# Editing an antibody Fv against a bacterial DUF1330 protein

The site on this bacterial DUF1330 domain-containing protein poses a mixed chemical problem. Small hydrophobic side chains lie among lysines, arginines and acidic residues, so a binder must cover nonpolar surface while accommodating charges of both signs.

Target sequence: MKGYWIAQSDVKDEAGHALYVKAAVEYLKRQGAKTLVVYRGRYEVVEGAPRSRQLVQEFPDYETALAAYHSEEYREIRKLRADTADVDLVIVEGVAPLL

Starting Fv: VH: EVQLVESGGGLIQPGGSLRLSCVVSGFTSTGIEMSWIRQAPGKGLEWVSVIDWKGATAYADSVKGRFTISRDSSQNTLYLQMNSLRAEDTAVYYCARIDGEDFAWGQGTLVTVSS VL: DIQMTQSPSPLSASVGDRVTITCQASQDIFFFLNWYQQKPGKAPKLLIHDANKLEAGVPSRFSGSGSGTDFTFTISSLQPEDIATYYCQQYFLYPITFGGGTKVEIK

A model of the two together, with the target as the first chain:
Amino acid sequence: MKGYWIAQSDVKDEAGHALYVKAAVEYLKRQGAKTLVVYRGRYEVVEGAPRSRQLVQEFPDYETALAAYHSEEYREIRKLRADTADVDLVIVEGVAPLL
Amino acid sequence: EVQLVESGGGLIQPGGSLRLSCVVSGFTSTGIEMSWIRQAPGKGLEWVSVIDWKGATAYADSVKGRFTISRDSSQNTLYLQMNSLRAEDTAVYYCARIDGEDFAWGQGTLVTVSS
Amino acid sequence: DIQMTQSPSPLSASVGDRVTITCQASQDIFFFLNWYQQKPGKAPKLLIHDANKLEAGVPSRFSGSGSGTDFTFTISSLQPEDIATYYCQQYFLYPITFGGGTKVEIK
């Protein structure tokens, strides 16, 4: 079963946040993540008041997705976004496809 | 139809200031991301600044601290305040929408910074 | 900053030739790449957005392909009116950056 990072963010400092995004994209690719949704993609707000940016990353499994977040390397990368964006991030397990 | 018309260019001495305007019709500038892009004579395209739909801004390093992008939604007008102008700021300046489905560029306004 | 390396520059070809221009990004930009045509004294004209999506009213001889870091722009059969400078442009991260341009000339 796959693991997922599902994130929503509001960027407060575009130039500063770009540094985080560059580092995070490079790092997550090394962890085996595939980007399914990235913030420049088309979207429409149909209900509620979600944050303005949507991201979905797919990992080989849930344990890999968790390990990527809790790593020392990601803790350093996360500092780059501490003051540049408000982020909601959840890590979830997907469902298994039938045989 | 979206139309973008720049104005405010001209000849200015180094250290001077100019304010460029871009009048937008066919859509409102407050709901979309708008940019200033410049082209020095005989050179390629250089992005200068953006203001997004929430009013957040970003600037090229070459102009940061000297240029300020803003807009006035009541007049459908995008502005670029250019201070402390240098010779290397000499260029045709375009306002543009470079995201979404309705891409558009103005015709450009020439800024010449020379003694 | 994301560097956009564009080649060839310049390019000479005959009417009817297939023309290919490449653009390489210094990091993954997914598909957030546009292609512009600029004729002397005119503003740039968007031909292709998001790597491969043809703008309305743009002739079907123009096409784009690629994702990630390597992108290709193709004119399937060069016409005299296609004499121009072509630019790629990424918009994934600020600062927004352009390729150096490819001037296409008729032999």
């Amino acid at each position: 079963m796959k693991g997922y990072w599902i994130a929503q963010s509001d960027v407060k400092d575009e130039a500063g946040h770009a540094l985080y995004v560059k580092a995070a994209v490079e790092y997550l690719k090394r962890q085996g993540a595939k980007t399914l949704v990235v913030y420049r993609g088309r979207y429409e707000v149909v209900e509620g008041a979600p944050r303005s940016r949507q991201l979905v990353q797919e990992f080989p499994d849930y344990e890999t997705a968790l390990a990527a977040y809790h790593s020392e390397e990601y803790r350093e990368i996360r500092k780059l976004r501490a003051d540049t964006a408000d982020v909601d991030l959840v890590i979830v397990e997907g469902v298994a496809p039938l045989l | 139809e979206v139309q973008l018309v720049e104005s405010g260019g001209g000849l200015i001495q180094p250290g001077g200031s100019l304010r460029l305007s871009c009048v937008v019709s066919g859509f409102t500038s407050t709901g979309i991301e708008m940019s200033w892009i410049r082209q020095a004579p005989g050179k390629g395209l250089e992005w200068v600044s953006v203001i997004d739909w929430k009013g957040a801004t970003a600037y090229a390093d070459s102009v940061k601290g000297r240029f300020t992008i803003s807009r006035d939604s009541s007049q459908n007008t995008l502005y670029l305040q250019m201070n402390s102008l240098r010779a290397e700021d000499t260029a045709v300046y375009y306002c543009a929408r470079i995201d979404g489905e309705d891409f558009a560029w103005g015709q450009g306004t020439l800024v010449t910074v020379s003694s | 900053d994301i560097q956009m390396t564009q080649s060839p520059s310049p390019l000479s070809a005959s009417v009817g030739d297939r023309v290919t221009i490449t653009c390489q990004a210094s990091q993954d930009i997914f598909f957030f790449l546009n292609w512009y045509q600029q004729k002397p004294g005119k503003a740039p004209k968007l031909l292709i957005h998001d790597a491969n999506k043809l703008e309305a009213g743009v002739p079907s001889r123009f096409s784009g392909s690629g994702s990630g870091t390597d992108f290709t722009f193709t004119i399937s059969s060069l016409q005299p009116e296609d004499i121009a400078t072509y630019y790629c442009q990424q918009y994934f991260l600020y600062p927004i950056t352009f390729g150096g341009g490819t001037k296409v000339e008729i032999k």

All structures are predicted, and each change in binding reflects how a computational model rates the variant's interface, not a measurement. H: and L: mark the binder's heavy and light chains, each numbered sequentially; unprefixed residues belong to the target. Each mutant is built on, and compared with, the parent, the best design so far.

## L:D28→Q and L:Y94→H

In the starting design, L:D28 in CDR-L1 forms a salt bridge with K29, and L:Y94 in CDR-L3 rests against E14. Predicted affinity decreases sharply when both are replaced. The mutant has no reliable pose, and either the lost charge or the smaller ring could be responsible.

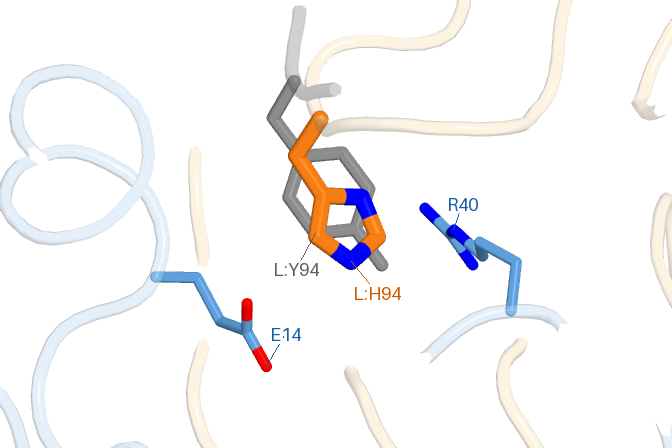
L:Y94→H near E14 and R40, overlaid on the parent's pose, with the old side chain gray, the new one orange and target residues blue. Throughout, dashed lines are the polar contacts of just the one model drawn; the text goes by what most predictions agree on, which may be fewer bonds.

## L:D28→E

This edit lengthens the acidic partner of K29 by a methylene group. It is predicted to be beneficial. L:E28 keeps the salt bridge and adds packing against V25 and K29, probably through its extra reach. Elsewhere, L:Y94 gains contact with R40, and H:D52 no longer crowds the like-charged E14. The mutant becomes the parent.

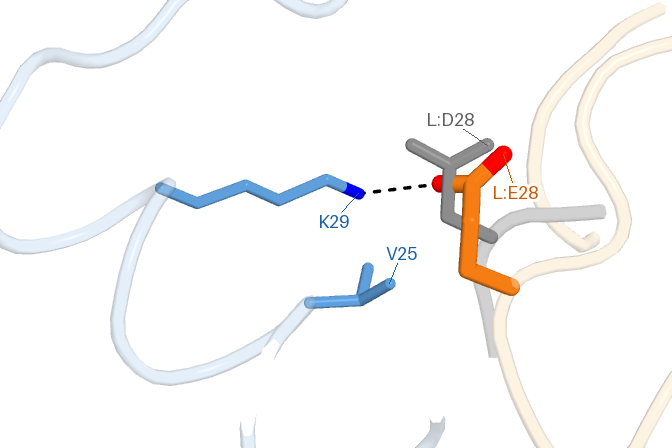
L:D28→E with V25 and K29.

## L:F30→W and L:Y91→A

L:F30 in CDR-L1 covers V25, T35 and V38, while L:Y91 in CDR-L3 packs against R40 and hydrogen-bonds to it through the backbone. The mutant is expected to be a much weaker binder. L:W30 touches the same residues, and L:A91 keeps the backbone bond but loses the packing. Uncovering R40 is a plausible cost, although the bulkier tryptophan may contribute.

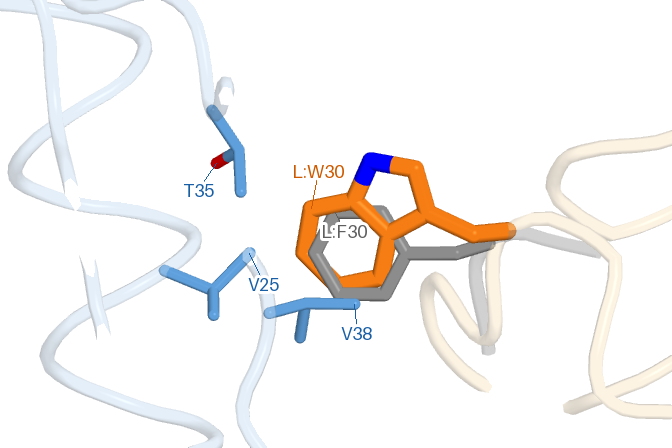
L:F30→W with V25, T35 and V38.

## L:E28→D and L:Y94→L

L:E28 touches V25 and pairs with K29; L:Y94 lies against E14 and R40, hydrogen-bonding to the latter. The modelled interaction gets far weaker, with no dependable pose. Aspartate at position 28 is compatible with binding in the starting model, so suspicion falls on the leucine.

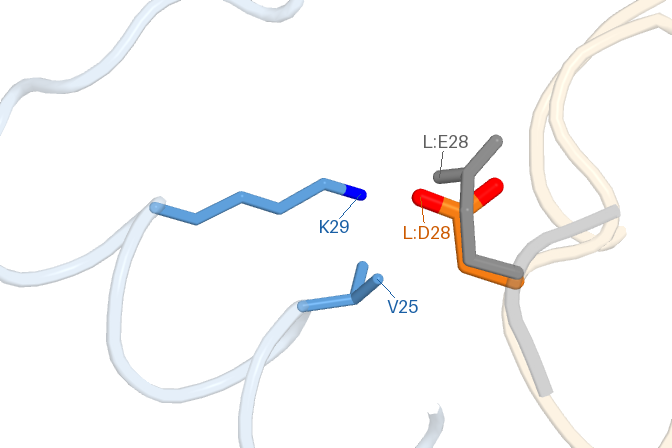
L:E28→D near V25 and K29, overlaid on the parent's pose.

## H:K54→D, H:E101→G and L:Y94→P

H:K54 in CDR-H2 pairs with D10 and touches S52, H:E101 in CDR-H3 pairs with R42, and L:Y94 spans E14 and R40. Together the edits are predicted to be strongly deleterious. No trustworthy pose emerges. Both salt bridges are forfeited, an acid is introduced near D10, and glycine and proline may alter the loops, so no single cause can be assigned.

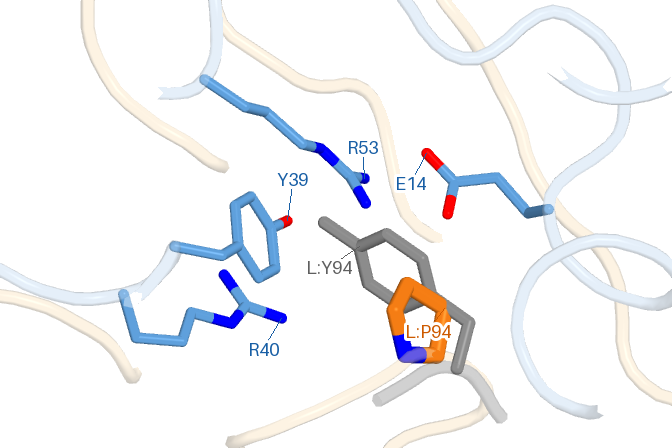
L:Y94→P near E14, Y39, R40 and R53, overlaid on the parent's pose.

## L:Y94→L

Here the tyrosine contacting E14 and R40 is replaced on its own. Predicted affinity decreases steeply, and the model again cannot place the binder with confidence. This edit is therefore enough to explain the earlier loss with L:E28→D. This parent seems to depend on the tyrosine's broad ring or its hydroxyl, both absent from leucine.

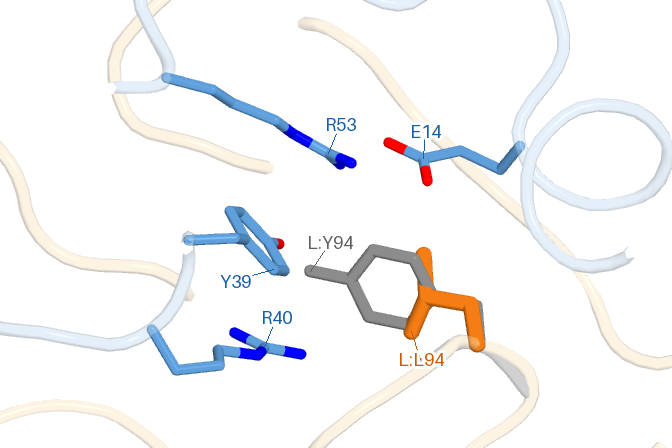
L:Y94→L near E14, Y39, R40 and R53, overlaid on the parent's pose.

## H:W53→H

H:W53 in CDR-H2 packs against Y43 and S52 and hydrogen-bonds to Y43. With histidine, the modelled interaction gets stronger. H:H53 gives up Y43 but adds a hydrogen bond to S52, suggesting that a compact polar ring suits the serine. The gain comes despite H:D52 returning close to E14 and several lost contacts, including the packing of L:Y94 on R40. The edit is carried forward.

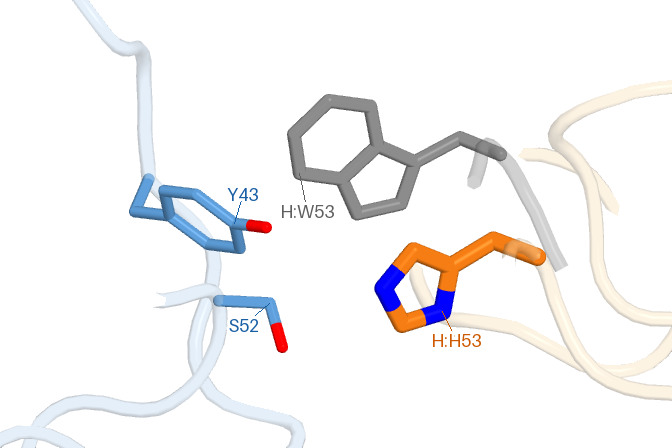
H:W53→H with Y43 and S52.

## L:E28→W, L:F32→Y and L:F92→Y

L:E28 contacts V25 and K29. L:F32 in CDR-L1 covers V38, R40 and G41, and L:F92 in CDR-L3 covers V21, V38 and Y39. A large decrease in affinity is predicted. L:W28 retains the packing but cannot form the salt bridge, L:Y32 loses G41, and L:Y92 keeps the same partners. The missing charge or new hydroxyls near the valines could each be costly.

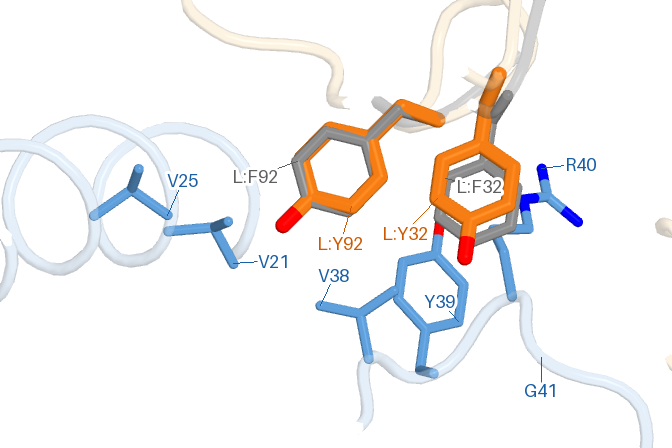
L:F92→Y and L:F32→Y with V21, V25, V38, Y39, R40 and G41.

## H:A56→Y

H:A56 in CDR-H2 touches K12. Enlarging it to tyrosine is predicted to be neutral. The ring also reaches V11, while H:D52 loses its packing on E14, so the changes may offset each other. The parent is retained.

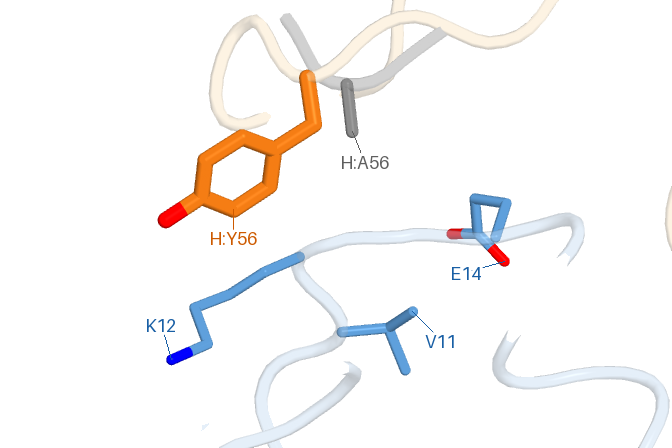
H:A56→Y with V11, K12 and E14.

## H:E101→N and L:Q27→F

In the current parent, H:E101 has no persistent target contact, and L:Q27 in CDR-L1 touches K22. The mutant is expected to be a stronger binder. H:N101 hydrogen-bonds to the backbone of Y43, while L:F27 spreads across K22, V25 and E26, probably using the nonpolar stems of the charged residues. Either could supply the gain, and both are kept.

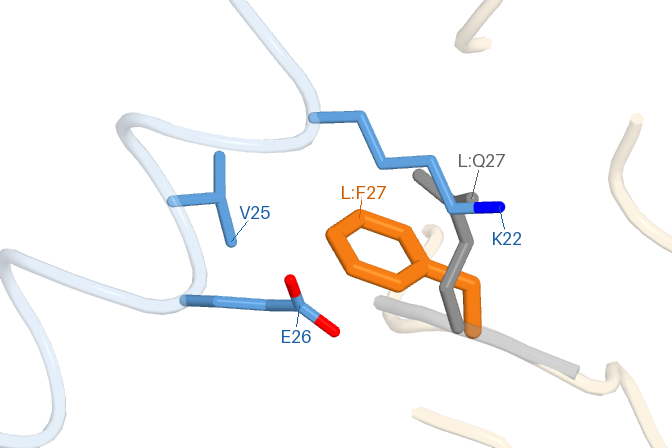
L:Q27→F with K22, V25 and E26.

## H:D52→N, H:A56→Y and L:E28→D

H:D52 in CDR-H2 sits against the like-charged E14, H:A56 touches K12, and L:E28 contacts V25 and K29. Predicted affinity increases. H:N52 hydrogen-bonds to E14 and the V11 backbone, H:Y56 lies against K12, and L:D28 keeps only the salt bridge. In addition, H:E33 pairs with R53 and H:I98 forms a backbone hydrogen bond to R40, though L:Y94 loses its own bond to R40.

Replacing repulsion with hydrogen bonds at position 52 is the likeliest explanation, since neither other substitution is favored in earlier single-edit comparisons, but it is never tested alone. All three edits enter the parent.

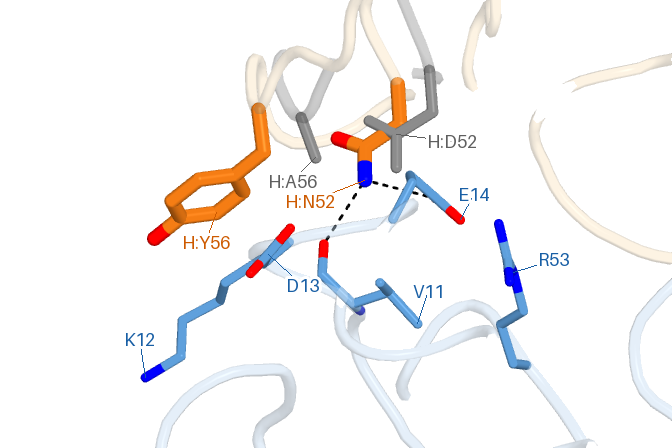
H:D52→N and H:A56→Y with V11, K12, D13, E14 and R53.

## H:H53→W and H:N101→R

H:H53 packs against and hydrogen-bonds to S52, while H:N101 touches R42 and bonds to the Y43 backbone. This pair of edits is predicted to be highly deleterious. H:W53 and H:R101 still contact S52 and Y43, respectively, but both hydrogen bonds disappear, as does that between H:N52 and E14. The result fits the earlier preference for histidine, and a positive charge near R42 may add a penalty.

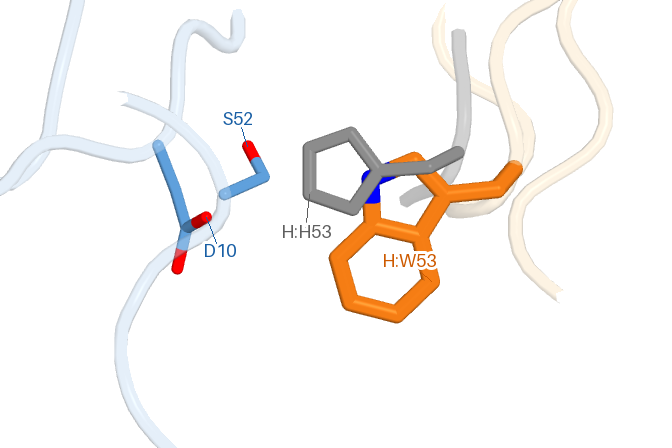
H:H53→W with D10 and S52.

## H:Y56→W

The tyrosine lying against K12 is exchanged for a larger ring. The modelled interaction gets weaker. H:W56 touches D10, V11 and K12, but H:N52 loses its hydrogen bonds to V11 and E14. The added packing apparently fails to repay the disturbance to this neighbor.

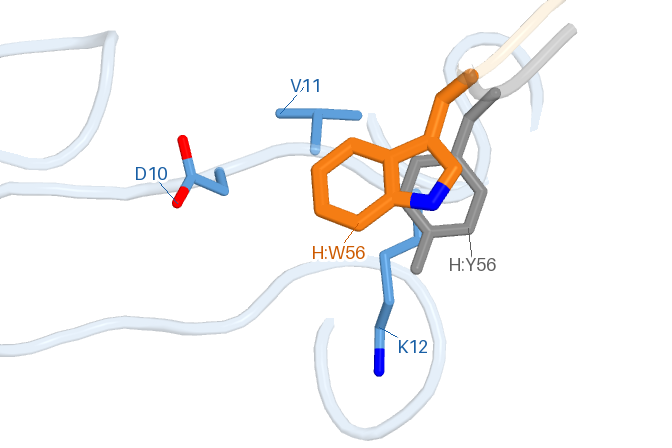
H:Y56→W with D10, V11 and K12.

## H:Y56→L and L:Y94→L

In this parent, H:Y56 contacts K12 and L:Y94 contacts E14. The double mutant is expected to be a weaker binder. H:L56 stays on K12, whereas L:L94 only grazes E14, A18 and R40. The bond from H:N52 to V11 and the salt bridge from H:E33 to R53 are lost, which may explain the decline. Unlike the earlier L:Y94→L mutants, this one retains a defined pose.

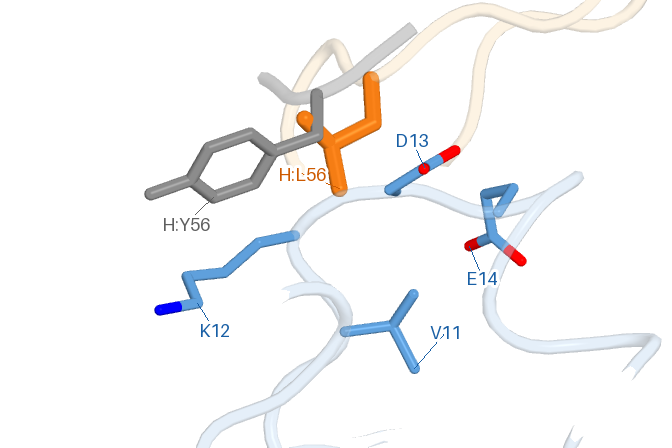
H:Y56→L with V11, K12, D13 and E14.

## H:S29→R, H:H53→Y and L:F30→R

H:S29 in CDR-H1 has no stable target contact, H:H53 bonds to S52, and L:F30 covers T35 and V38. Predicted affinity decreases substantially. H:R29 approaches the like-charged R42, H:Y53 touches S52 without the hydrogen bond, and L:R30 bonds to T35 but leaves V38. Repulsion, lost hydrogen bonding and lost hydrophobic cover may all contribute.

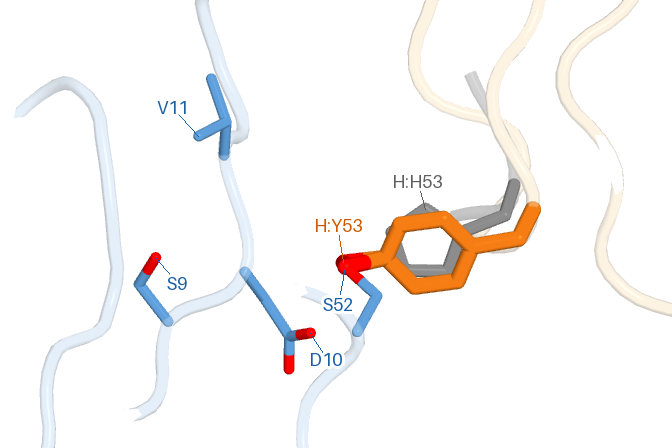
H:H53→Y with S9, D10, V11 and S52.

## H:Y56→L

Only the tyrosine on K12 changes here. The edit is predicted to be deleterious. H:L56 touches V11, K12 and E14, yet the H:N52 bond to V11 and the H:E33 salt bridge with R53 are again lost. As with tryptophan, the cost probably lies in neighboring polar contacts. This edit could account for the decline of the double leucine mutant, so L:Y94 may matter less in this parent.

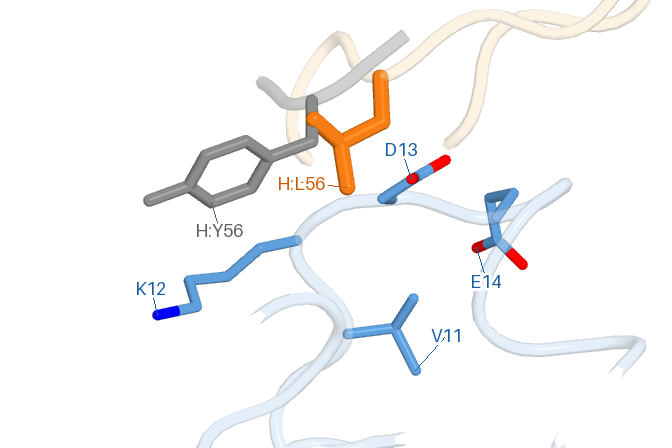
H:Y56→L with V11, K12, D13 and E14.

## The resulting design and what the target favors

The best design is the parent produced by H:D52→N, H:A56→Y and L:E28→D. It differs from the start by H:D52→N, H:W53→H, H:A56→Y, H:E101→N and L:Q27→F. Its interface is modelled with confidence, and it is expected to be a much stronger binder than the starting Fv.

Final Fv: VH: EVQLVESGGGLIQPGGSLRLSCVVSGFTSTGIEMSWIRQAPGKGLEWVSVINHKGYTAYADSVKGRFTISRDSSQNTLYLQMNSLRAEDTAVYYCARIDGNDFAWGQGTLVTVSS VL: DIQMTQSPSPLSASVGDRVTITCQASFDIFFFLNWYQQKPGKAPKLLIHDANKLEAGVPSRFSGSGSGTDFTFTISSLQPEDIATYYCQQYFLYPITFGGGTKVEIK

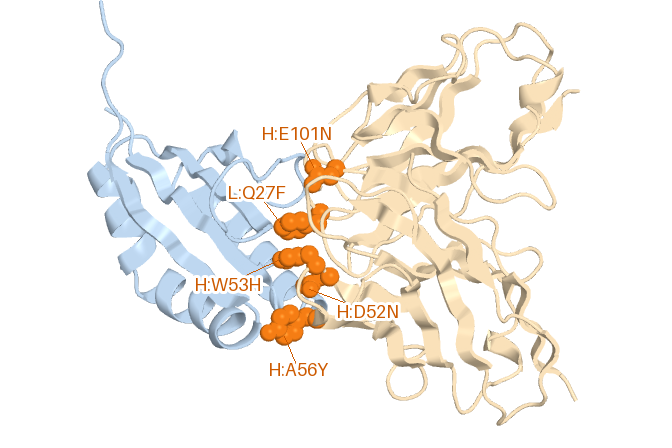
The final complex, with the target pale blue, the binder pale orange and side chains that differ from the start as orange spheres.

On the light chain, the predictions favor nonpolar cover of V21, V25, V38 and the stem of K22 by L:F27, L:F30, L:F32, L:F92 and L:L93. They also favor L:Y91 against R40, L:Y94 against E14, and aspartate or glutamate at position 28 for K29. Most of these preferences rest on combined edits or on contacts alone.

On the heavy chain, they favor well-matched polar groups: H:N52 for E14 and the V11 backbone, H:H53 for S52, and H:N101 for the Y43 backbone. H:K54 pairs with D10, and H:E33 with R40 and R53. Beside H:N52, tyrosine at position 56 is preferred to leucine or tryptophan.

The predictions argue against an acid at heavy position 52, large rings at heavy position 53, arginines near R42, and extra packing gained at the expense of neighboring hydrogen bonds.